# A nanobody against a TfoX N-terminal domain protein, one substitution at a time

The target is a TfoX N-terminal domain-containing protein from Nitrososphaerota, an archaeal phylum. The chain used here may be only one domain of it.

Target sequence: MPNYHSLKNKVAEIPKVTTKPMFGYQCYSISGKFFVGFSNKNDWQVIIRLPKEEQQIAIKTNGIKPFSHGAKMGWIEVNSTLVTNNSALKWVKKGHEYAKSLAKQ

The site combines strand residues (K20 to M22, Y25, C27, S29, K33, F34, I47, R49, W75), helix residues K72 and M73, and loop residues including F23, G24, G32, K41, N42 and F67 to H69. It is greasy and aromatic in places, with lysines and an arginine among them.

The binder is a nanobody of 118 residues, numbered sequentially along the chain.

Starting binder: QVQLQESGGGLVQPGGSLRLSCIASGRTSSRYSYGWFRQVPGKERTFVSGIPGEGDGTYYVNSVKGRFTISRDRAKNTVYLQMNSLKPEDTAVYYCAAANFEKEEEYWGQGTQVTVSS

Predicted structure:
């Protein structure tokens, strides 16, 4: 089974990132805004908050779909058996930058 | 504030069925997603099933797929978990949860005991 520990560890190393559980995900925040969450309950192990325009691009990828509990807010979910850790990290970085921009508002 | 009240738990034989209810009250909105979690003594609370506040799409942990069905009555602000083909390993306290990912808010009910035993 694909392993998201490497990706989670990279997120945890980001300065000033905090974490708490929410709705079955271990979520990470920057400046008070969630941007990524991890779960080991099934193959859809990563959720990422993106700008809506980036969400629409991301969901064209096999293994990425809107996260129905946050789809209107730009959340996606990522299948860890179909999407590599490096590809997922690209989207996580975009989510991190987006969350920082939301905090400035 | 959102308050959640579960009901419908009980003692049932293997192969039996139960229907749990979760009534939501207070400052609810269409943005809240709802879910069922369960906890066995000495272990962490784990996800069972979820339903979004808006849109479609239901979520299940693999061990309950095909046996449990989550649904919602928006007029009654009530979320249901239909549990069929119950097994002893389904024995747990079941909790209803409400979550708003935008506001980072999460609320829990008091729990309802489900015991599957012959």
């Amino acid at each position: 089974m694909p392993n998201y520990h490497s990706l989670k560890n990279k997120v945890a190393e980001i300065p000033k990132v905090t974490t708490k559980p929410m709705f079955g995900y271990q979520c990470y925040s920057i400046s008070g805004k969630f941007f990524v969450g991890f779960s080991n309950k099934n193959d859809w192990q990563v959720i990422i908050r993106l700008p809506k325009e980036e969400q629409q691009i991301a969901i064209k990828t096999n293994g990425i779909k809107p996260f129905s509990h946050g789809a209107k807010m730009g959340w996606i979910e990522v299948n860890s058996t179909l999407v590599t850790n490096n590809s997922a990290l690209k989207w996580v970085k975009k989510g991190h930058e987006y969350a920082k921009s939301l905090a400035k508002q | 504030q959102v308050q959640l009240q579960e009901s419908g738990g009980g003692l049932v034989q293997p192969g039996g069925s139960l229907r749990l209810s979760c009534i939501a009250s207070g400052r609810t909105s269409s943005r809240y997603s709802y879910g069922w979690f369960r906890q066995v003594p000495g272990k962490e609370r784990t996800f069972v099933s979820g339903i979004p506040g808006e849109g479609d799409g239901t979520y299940y942990v693999n061990s309950v797929k095909g046996r449990f069905t989550i649904s919602r009555d928006r007029a009654k602000n009530t979320v249901y978990l239909q549990m069929n083909s119950l097994k002893p390993e389904d024995t747990a306290v079941y909790y209803c949860a409400a979550a708003n990912f935008e506001k980072e808010e999460e609320y829990w009910g008091q729990g309802t005991q489900v015991t599957v035993s012959s």

Structures and binding outcomes alike are computed, not measured. Each step is compared with the best design so far.

## S to K at position 33, E to R at position 106

In the binder, S33 (CDR1) rests against the target's F23 and H69 and hydrogen bonds to H69. E106 (CDR3) hydrogen bonds to the backbone of F23. The double variant is predicted to engage the target far less strongly than the best design so far, which stands. The model finds no reliable placement for it, so there are no new contacts to read. One plausible reason is that both substitutions add positive charge to a site already rich in lysine.

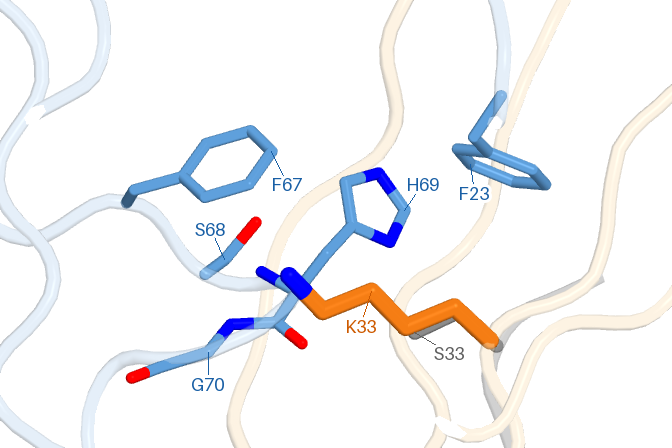
S to K at position 33, laid onto the earlier design's pose, with the old side chain gray, the new one orange and target residues, including F23 and H69, blue. Dashes in these pictures mark polar contacts in a single prediction; the description keeps to bonds found in a majority of the models.

## S to H at position 33, E to P at position 54

S33 is again the small residue beside F23 and H69. E54 (CDR2) forms a salt bridge with the target's K72. Here is what the pair does to this binder: it lowers predicted affinity by a large margin, so neither is kept. Again no dependable pose emerges. Proline cannot form the salt bridge, and histidine is much bulkier than serine; either could contribute.

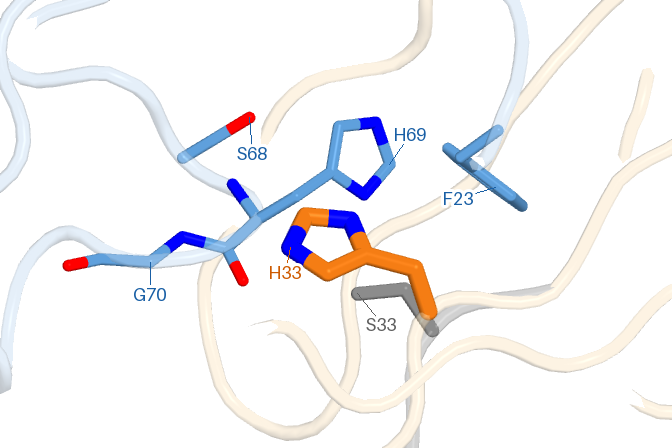
S to H at position 33, laid onto the earlier design's pose, near the target's F23, S68 and H69.

## Y to N at position 59, F to W at position 101

Y59 (CDR2) touches F67, H69 and E77 and hydrogen bonds to S68 and E77. F101 (CDR3) lies among M22, F23, F67, H69 and W75. Carrying both substitutions, the binder is expected to attach more firmly, and it becomes the best design so far. N59 keeps just a hydrogen bond to H69, while W101 adds C27, I47 and M73 to its neighbors. The larger aromatic surface probably suits this greasy pocket, though the two changes are not separated.

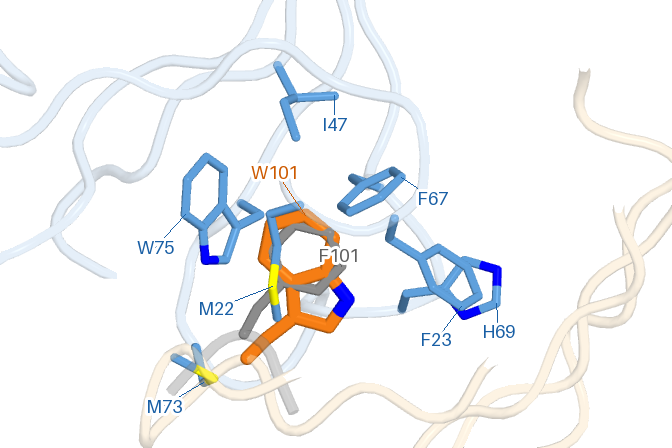
F to W at position 101, among target residues including M22, F67, H69 and W75.

## P to T at position 52, N to T at position 100

In the current pose, P52 (CDR2) only grazes S68 and H69, and N100 (CDR3) only grazes M22. The variant is modeled as binding far more weakly than the best design so far, which is retained. T52 actually rests against H69, and T100 grazes M22 and F34. Elsewhere, S33 loses H69, W101 loses C27, and the backbone of E104 loses its hydrogen bond to K20. Those losses may matter more than the local gain.

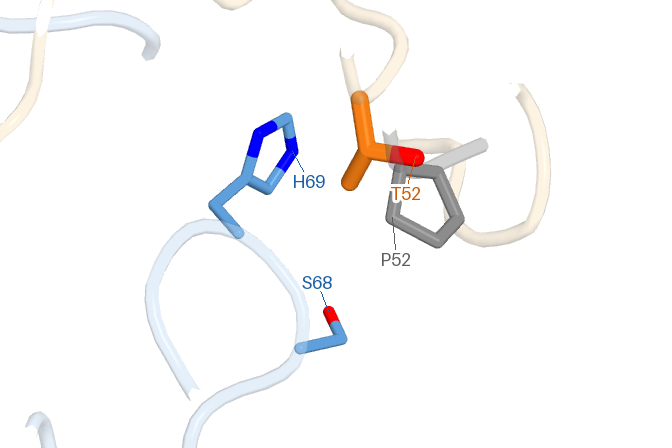
P to T at position 52, beside the target's S68 and H69.

## Y to Q at position 34, E to Q at position 104

Y34 (CDR1) brushes F23 and H69. E104 (CDR3) lies against K33 and F34, its side chain hydrogen bonding to the backbone of F34 and its own backbone to K20. Together the substitutions are likely an improvement, by prediction, and both are carried forward. Q34 touches the target as lightly as before. Q104 keeps its contacts and adds a hydrogen bond to the backbone of G32. An uncharged amide can evidently serve here in the model, but the pair shares the credit.

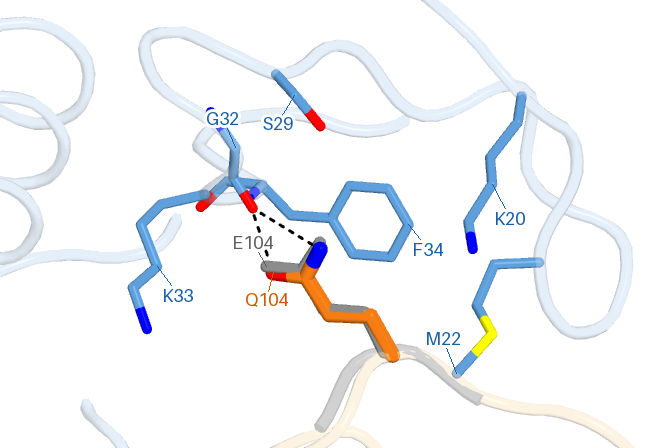
E to Q at position 104, near target residues including K20, G32, K33 and F34.

## G to S at position 50, A to P at position 99

G50 (CDR2) barely meets H69, while A99 (CDR3) sits against M22 and F23. Against the best design so far, the pair is predicted to leave binding about unchanged, and it is not adopted. S50 gains contact with F23 and a hydrogen bond to H69; P99 keeps F23 but not M22. Meanwhile S33 loses F23, E54 loses its packing against K72, and the backbone of G57 loses a hydrogen bond to S68. Gains and losses plausibly offset each other.

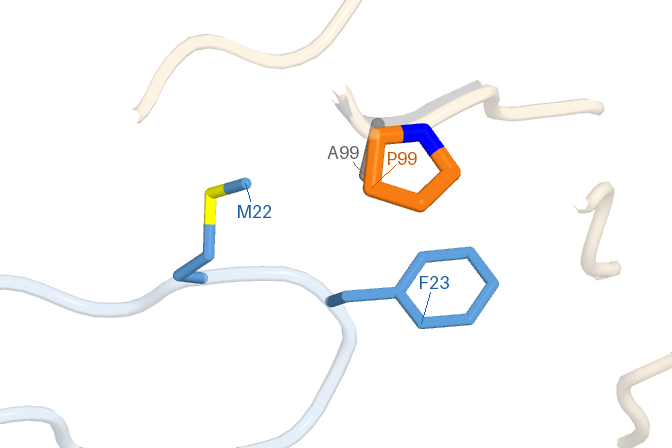
A to P at position 99, facing the target's M22 and F23.

## A to S at position 99, E to V at position 106

A99 sits against M22 and F23. E106 touches M22 and hydrogen bonds to the backbone of F23. This variant is predicted to engage the target far less strongly than the best design so far, which is unchanged. No trustworthy pose is available. Valine's side chain cannot hydrogen bond, so the link to F23 would be lost, a likely part of the cost.

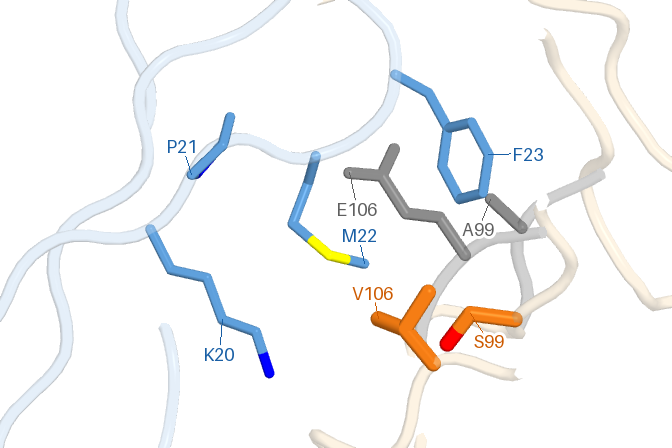
A to S at position 99 and E to V at position 106, near the target's K20, P21, M22 and F23.

## A to Y at position 99, E to M at position 105

A99 is the small residue against M22 and F23; E105 (CDR3) just reaches M22. Here is what these substitutions do: they lower predicted affinity sharply, and the earlier design stands. Y99 still meets M22 and F23, but M105 has no lasting contact and the whole pose shifts. F47 swaps K41 for F23 and G24, F37 loses G24, and W101 gains a hydrogen bond to the backbone of H69. A bulky tyrosine in alanine's place may force that shift.

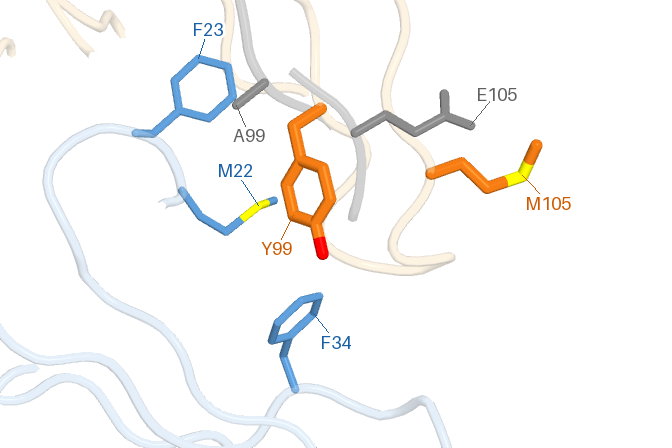
A to Y at position 99 and E to M at position 105, near the target's M22, F23 and F34.

## N to T at position 59, N to D at position 100

N59 hydrogen bonds to H69, and N100 grazes M22. Carrying both substitutions, the binder is expected to attach about as firmly as before, and the best design so far is kept. T59 merely brushes H69, and D100 touches M22 as lightly as asparagine did. The hydrogen bond at 59 therefore seems to contribute little, unless D100 compensates.

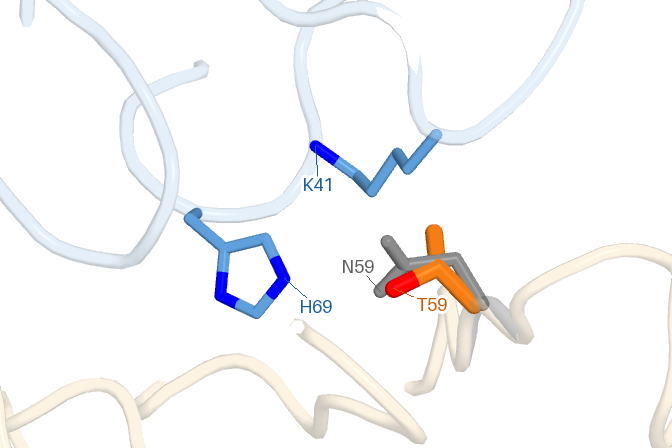
N to T at position 59, near the target's K41 and H69.

## R to L at position 31, Y to D at position 32

Neither R31 nor Y32, both in CDR1, holds a steady contact with the target. The variant is predicted to bind more strongly than the best design so far, and takes its place. L31 still touches nothing consistently, and D32 only grazes H69 and M73. Elsewhere, E102 gains a salt bridge with R49 and W101 gains F34 but loses F23; N59 loses its hydrogen bond to H69. Removing a positive charge and adding a negative one may suit this basic site, though the contacts do not prove it.

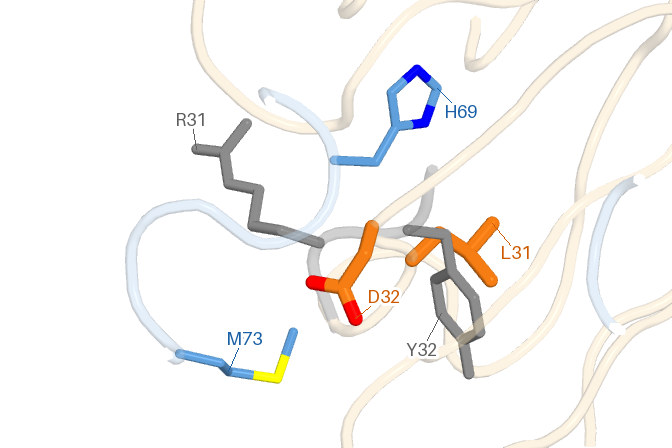
R to L at position 31 and Y to D at position 32, near the target's H69 and M73.

## S to R at position 33, W to L at position 101

S33 still contacts F23 and hydrogen bonds to H69. W101 now touches M22, Y25, C27, F34, I47, F67, H69, M73 and W75. The pair is likely a severe setback, by prediction, and is dropped. No pose can be relied on. Leucine has no aromatic ring and less surface than tryptophan, and arginine is far larger than serine; the step cannot apportion the loss.

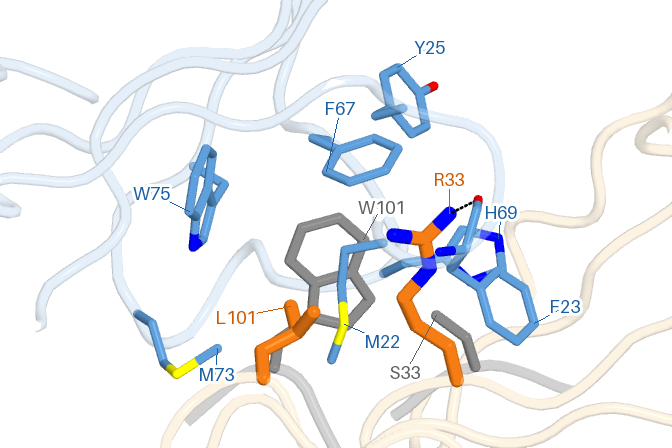
W to L at position 101 and S to R at position 33, among target residues including M22, F67, H69 and W75.

## S to F at position 33, G to I at position 35

S33 has the same contacts as before, and G35 (CDR1) barely touches F23. Against the best design so far, the variant is predicted to be a much poorer binder, and it goes no further. F33 still lies against F23 and H69 but lacks the hydrogen bond to H69, while I35 now presses on H69. F37, F47 and P52 lose contacts with G24, K41 and S68 respectively. Two larger side chains probably crowd this tight spot.

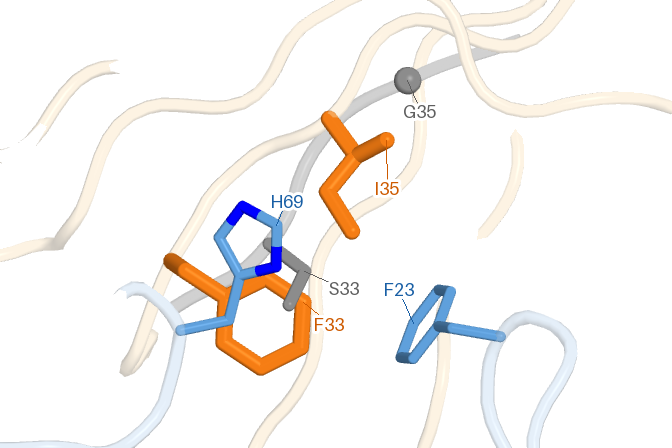
S to F at position 33 and G to I at position 35, beside the target's F23 and H69.

## D to Q at position 32, N to V at position 100

D32 grazes H69 and M73, and N100 grazes M22. The variant is predicted to engage the target about as strongly as the best design so far, which remains in place. Q32 touches the same two residues, and V100 touches nothing steadily. The backbones of Y60 and N62 gain hydrogen bonds to N42, while W101 loses F34, M73 and W75. Light contacts at both positions may explain why the exchange costs so little.

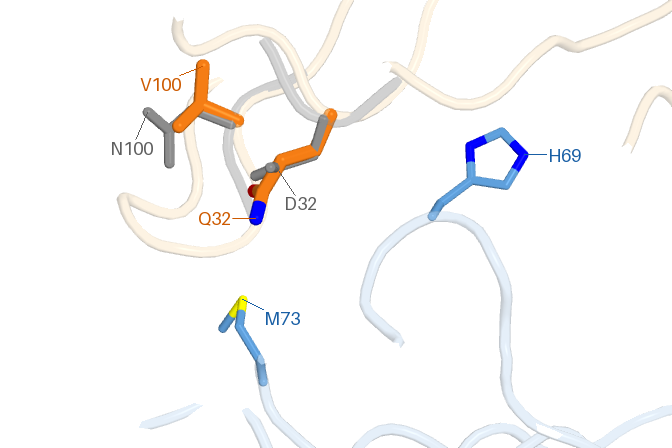
D to Q at position 32 and N to V at position 100, near the target's H69 and M73.

## D to L at position 32, E to N at position 102

D32 makes its light contacts, while E102 (CDR3) forms a salt bridge with R49 and sits against M73. Here is what the pair does: it lowers predicted affinity, and the earlier design is retained. L32 grazes the same residues. N102 keeps M73 but, being uncharged, cannot keep the salt bridge, which probably accounts for some of the loss.

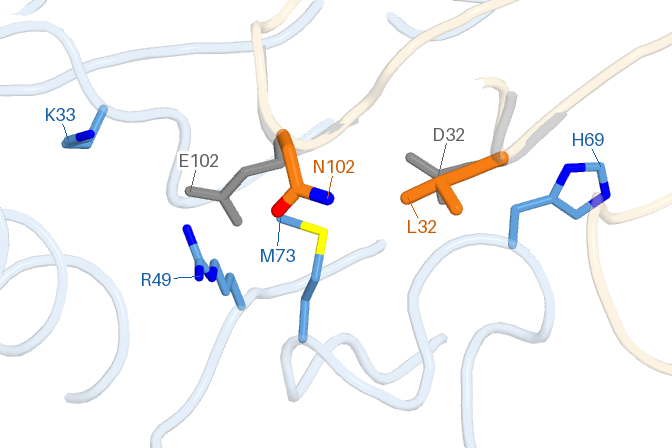
E to N at position 102 and D to L at position 32, near the target's K33, R49, H69 and M73.

## G to A at position 35, W to Y at position 101

G35 barely touches F23, and W101 fills the pocket from M22 to W75. Carrying both substitutions, the binder is expected to attach far less firmly, so neither is adopted. A35 now rests against F23, but Y101 retains only M22 from tryptophan's long list. N59 regains its hydrogen bond to H69, and E102 gains a salt bridge with K33, without rescuing the prediction. Tyrosine's smaller ring system likely fills the pocket less well.

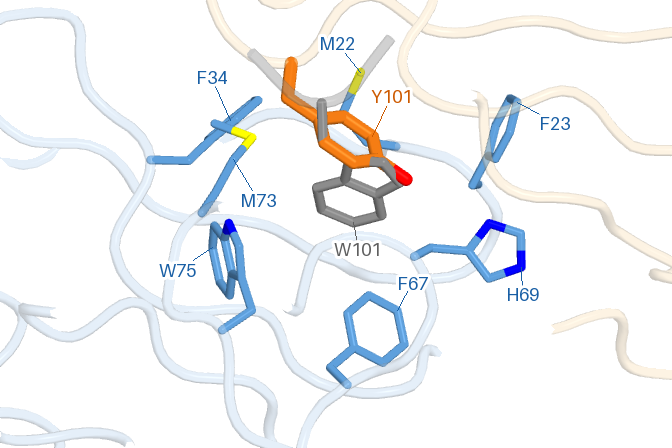
W to Y at position 101, among target residues including M22, F34, F67 and W75.

## D to L at position 32, N to V at position 59

D32 grazes H69 and M73; N59 grazes K41 and H69. The variant is predicted to bind less strongly than the best design so far, which stands. Neither L32 nor V59 touches the target steadily, and E102 loses its salt bridge with R49. Swapping two polar residues for greasy ones that find no partner is a plausible cause.

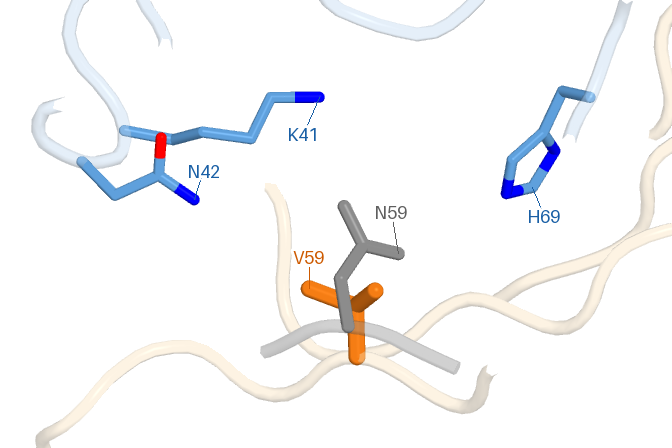
N to V at position 59, near the target's K41, N42 and H69.

## P to R at position 52, E to D at position 54

P52 now rests firmly against S68 and H69, and E54 holds its salt bridge with K72. The pair is likely a setback, by prediction, and is left behind. R52 hydrogen bonds to the backbone of S68 but no longer leans on H69. D54 keeps the salt bridge, and W101 loses F34. Arginine's positive charge may be unwelcome near K72.

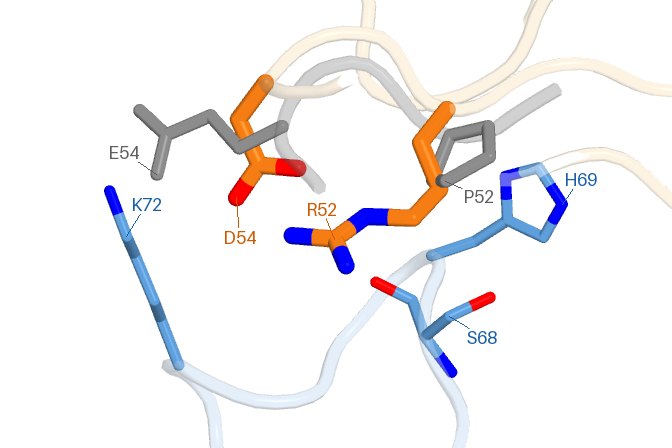
P to R at position 52 and E to D at position 54, near the target's S68, H69 and K72.

## G to D at position 35, G to Q at position 50

G35 barely touches F23, and G50 barely touches F23 and H69. Against the best design so far, this variant is predicted to be a far poorer binder, and it is not kept. D35 and Q50 both gain hydrogen bonds to H69, yet S33 loses F23, P52 loses H69, and the backbone of Q104 loses its hydrogen bond to K20. The added bulk probably disturbs neighbors that already fit.

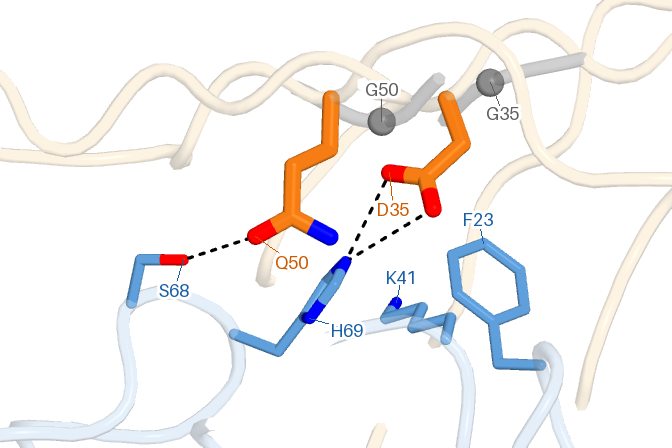
G to Q at position 50 and G to D at position 35, near the target's F23, K41, S68 and H69.

## The overall best design

The best design overall carries L31, D32, Q34, N59, W101 and Q104, and is predicted to bind far better than the starting binder.

Final binder: QVQLQESGGGLVQPGGSLRLSCIASGRTSSLDSQGWFRQVPGKERTFVSGIPGEGDGTNYVNSVKGRFTISRDRAKNTVYLQMNSLKPEDTAVYYCAAANWEKQEEYWGQGTQVTVSS

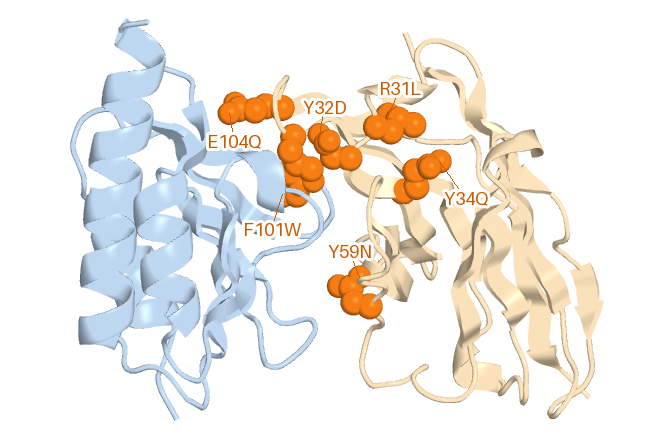
The whole final complex, target pale blue and binder pale orange, with side chains that differ from the start shown as orange spheres.

## What this target wants from a binder

The predictions favor a large aromatic side chain at 101, set among M22, F34, F67, H69 and W75. Tryptophan is the best seen; leucine and tyrosine both appear in much weaker variants, though each had a partner substitution.

Around F23 and H69, they favor staying small. Lysine, histidine, arginine and phenylalanine at 33 all coincide with large losses, as do isoleucine, alanine and aspartate at 35. None was tried alone, but the pattern is consistent. Position 50 accepts serine in one neutral pair. Position 99 is less clear: proline is tolerated there, while serine and tyrosine occur in failing pairs.

Acids suit the basic residues: E54 faces K72, and E102 faces R49. Keeping E106, which hydrogen bonds to the backbone of F23, also looks wise, since both pairs replacing it fare far worse. Q104 serves the strand at G32 to F34 without a charge, and P52 is best left as proline.

The lightly touching positions are more forgiving. Position 32 accepts glutamine, but leucine appears in two weaker pairs; 59 does not need tyrosine, and 100 tolerates aspartate or valine. Above all, the predictions advise against bulk near F23 and H69, added positive charge close to the lysines, and anything smaller than tryptophan at 101.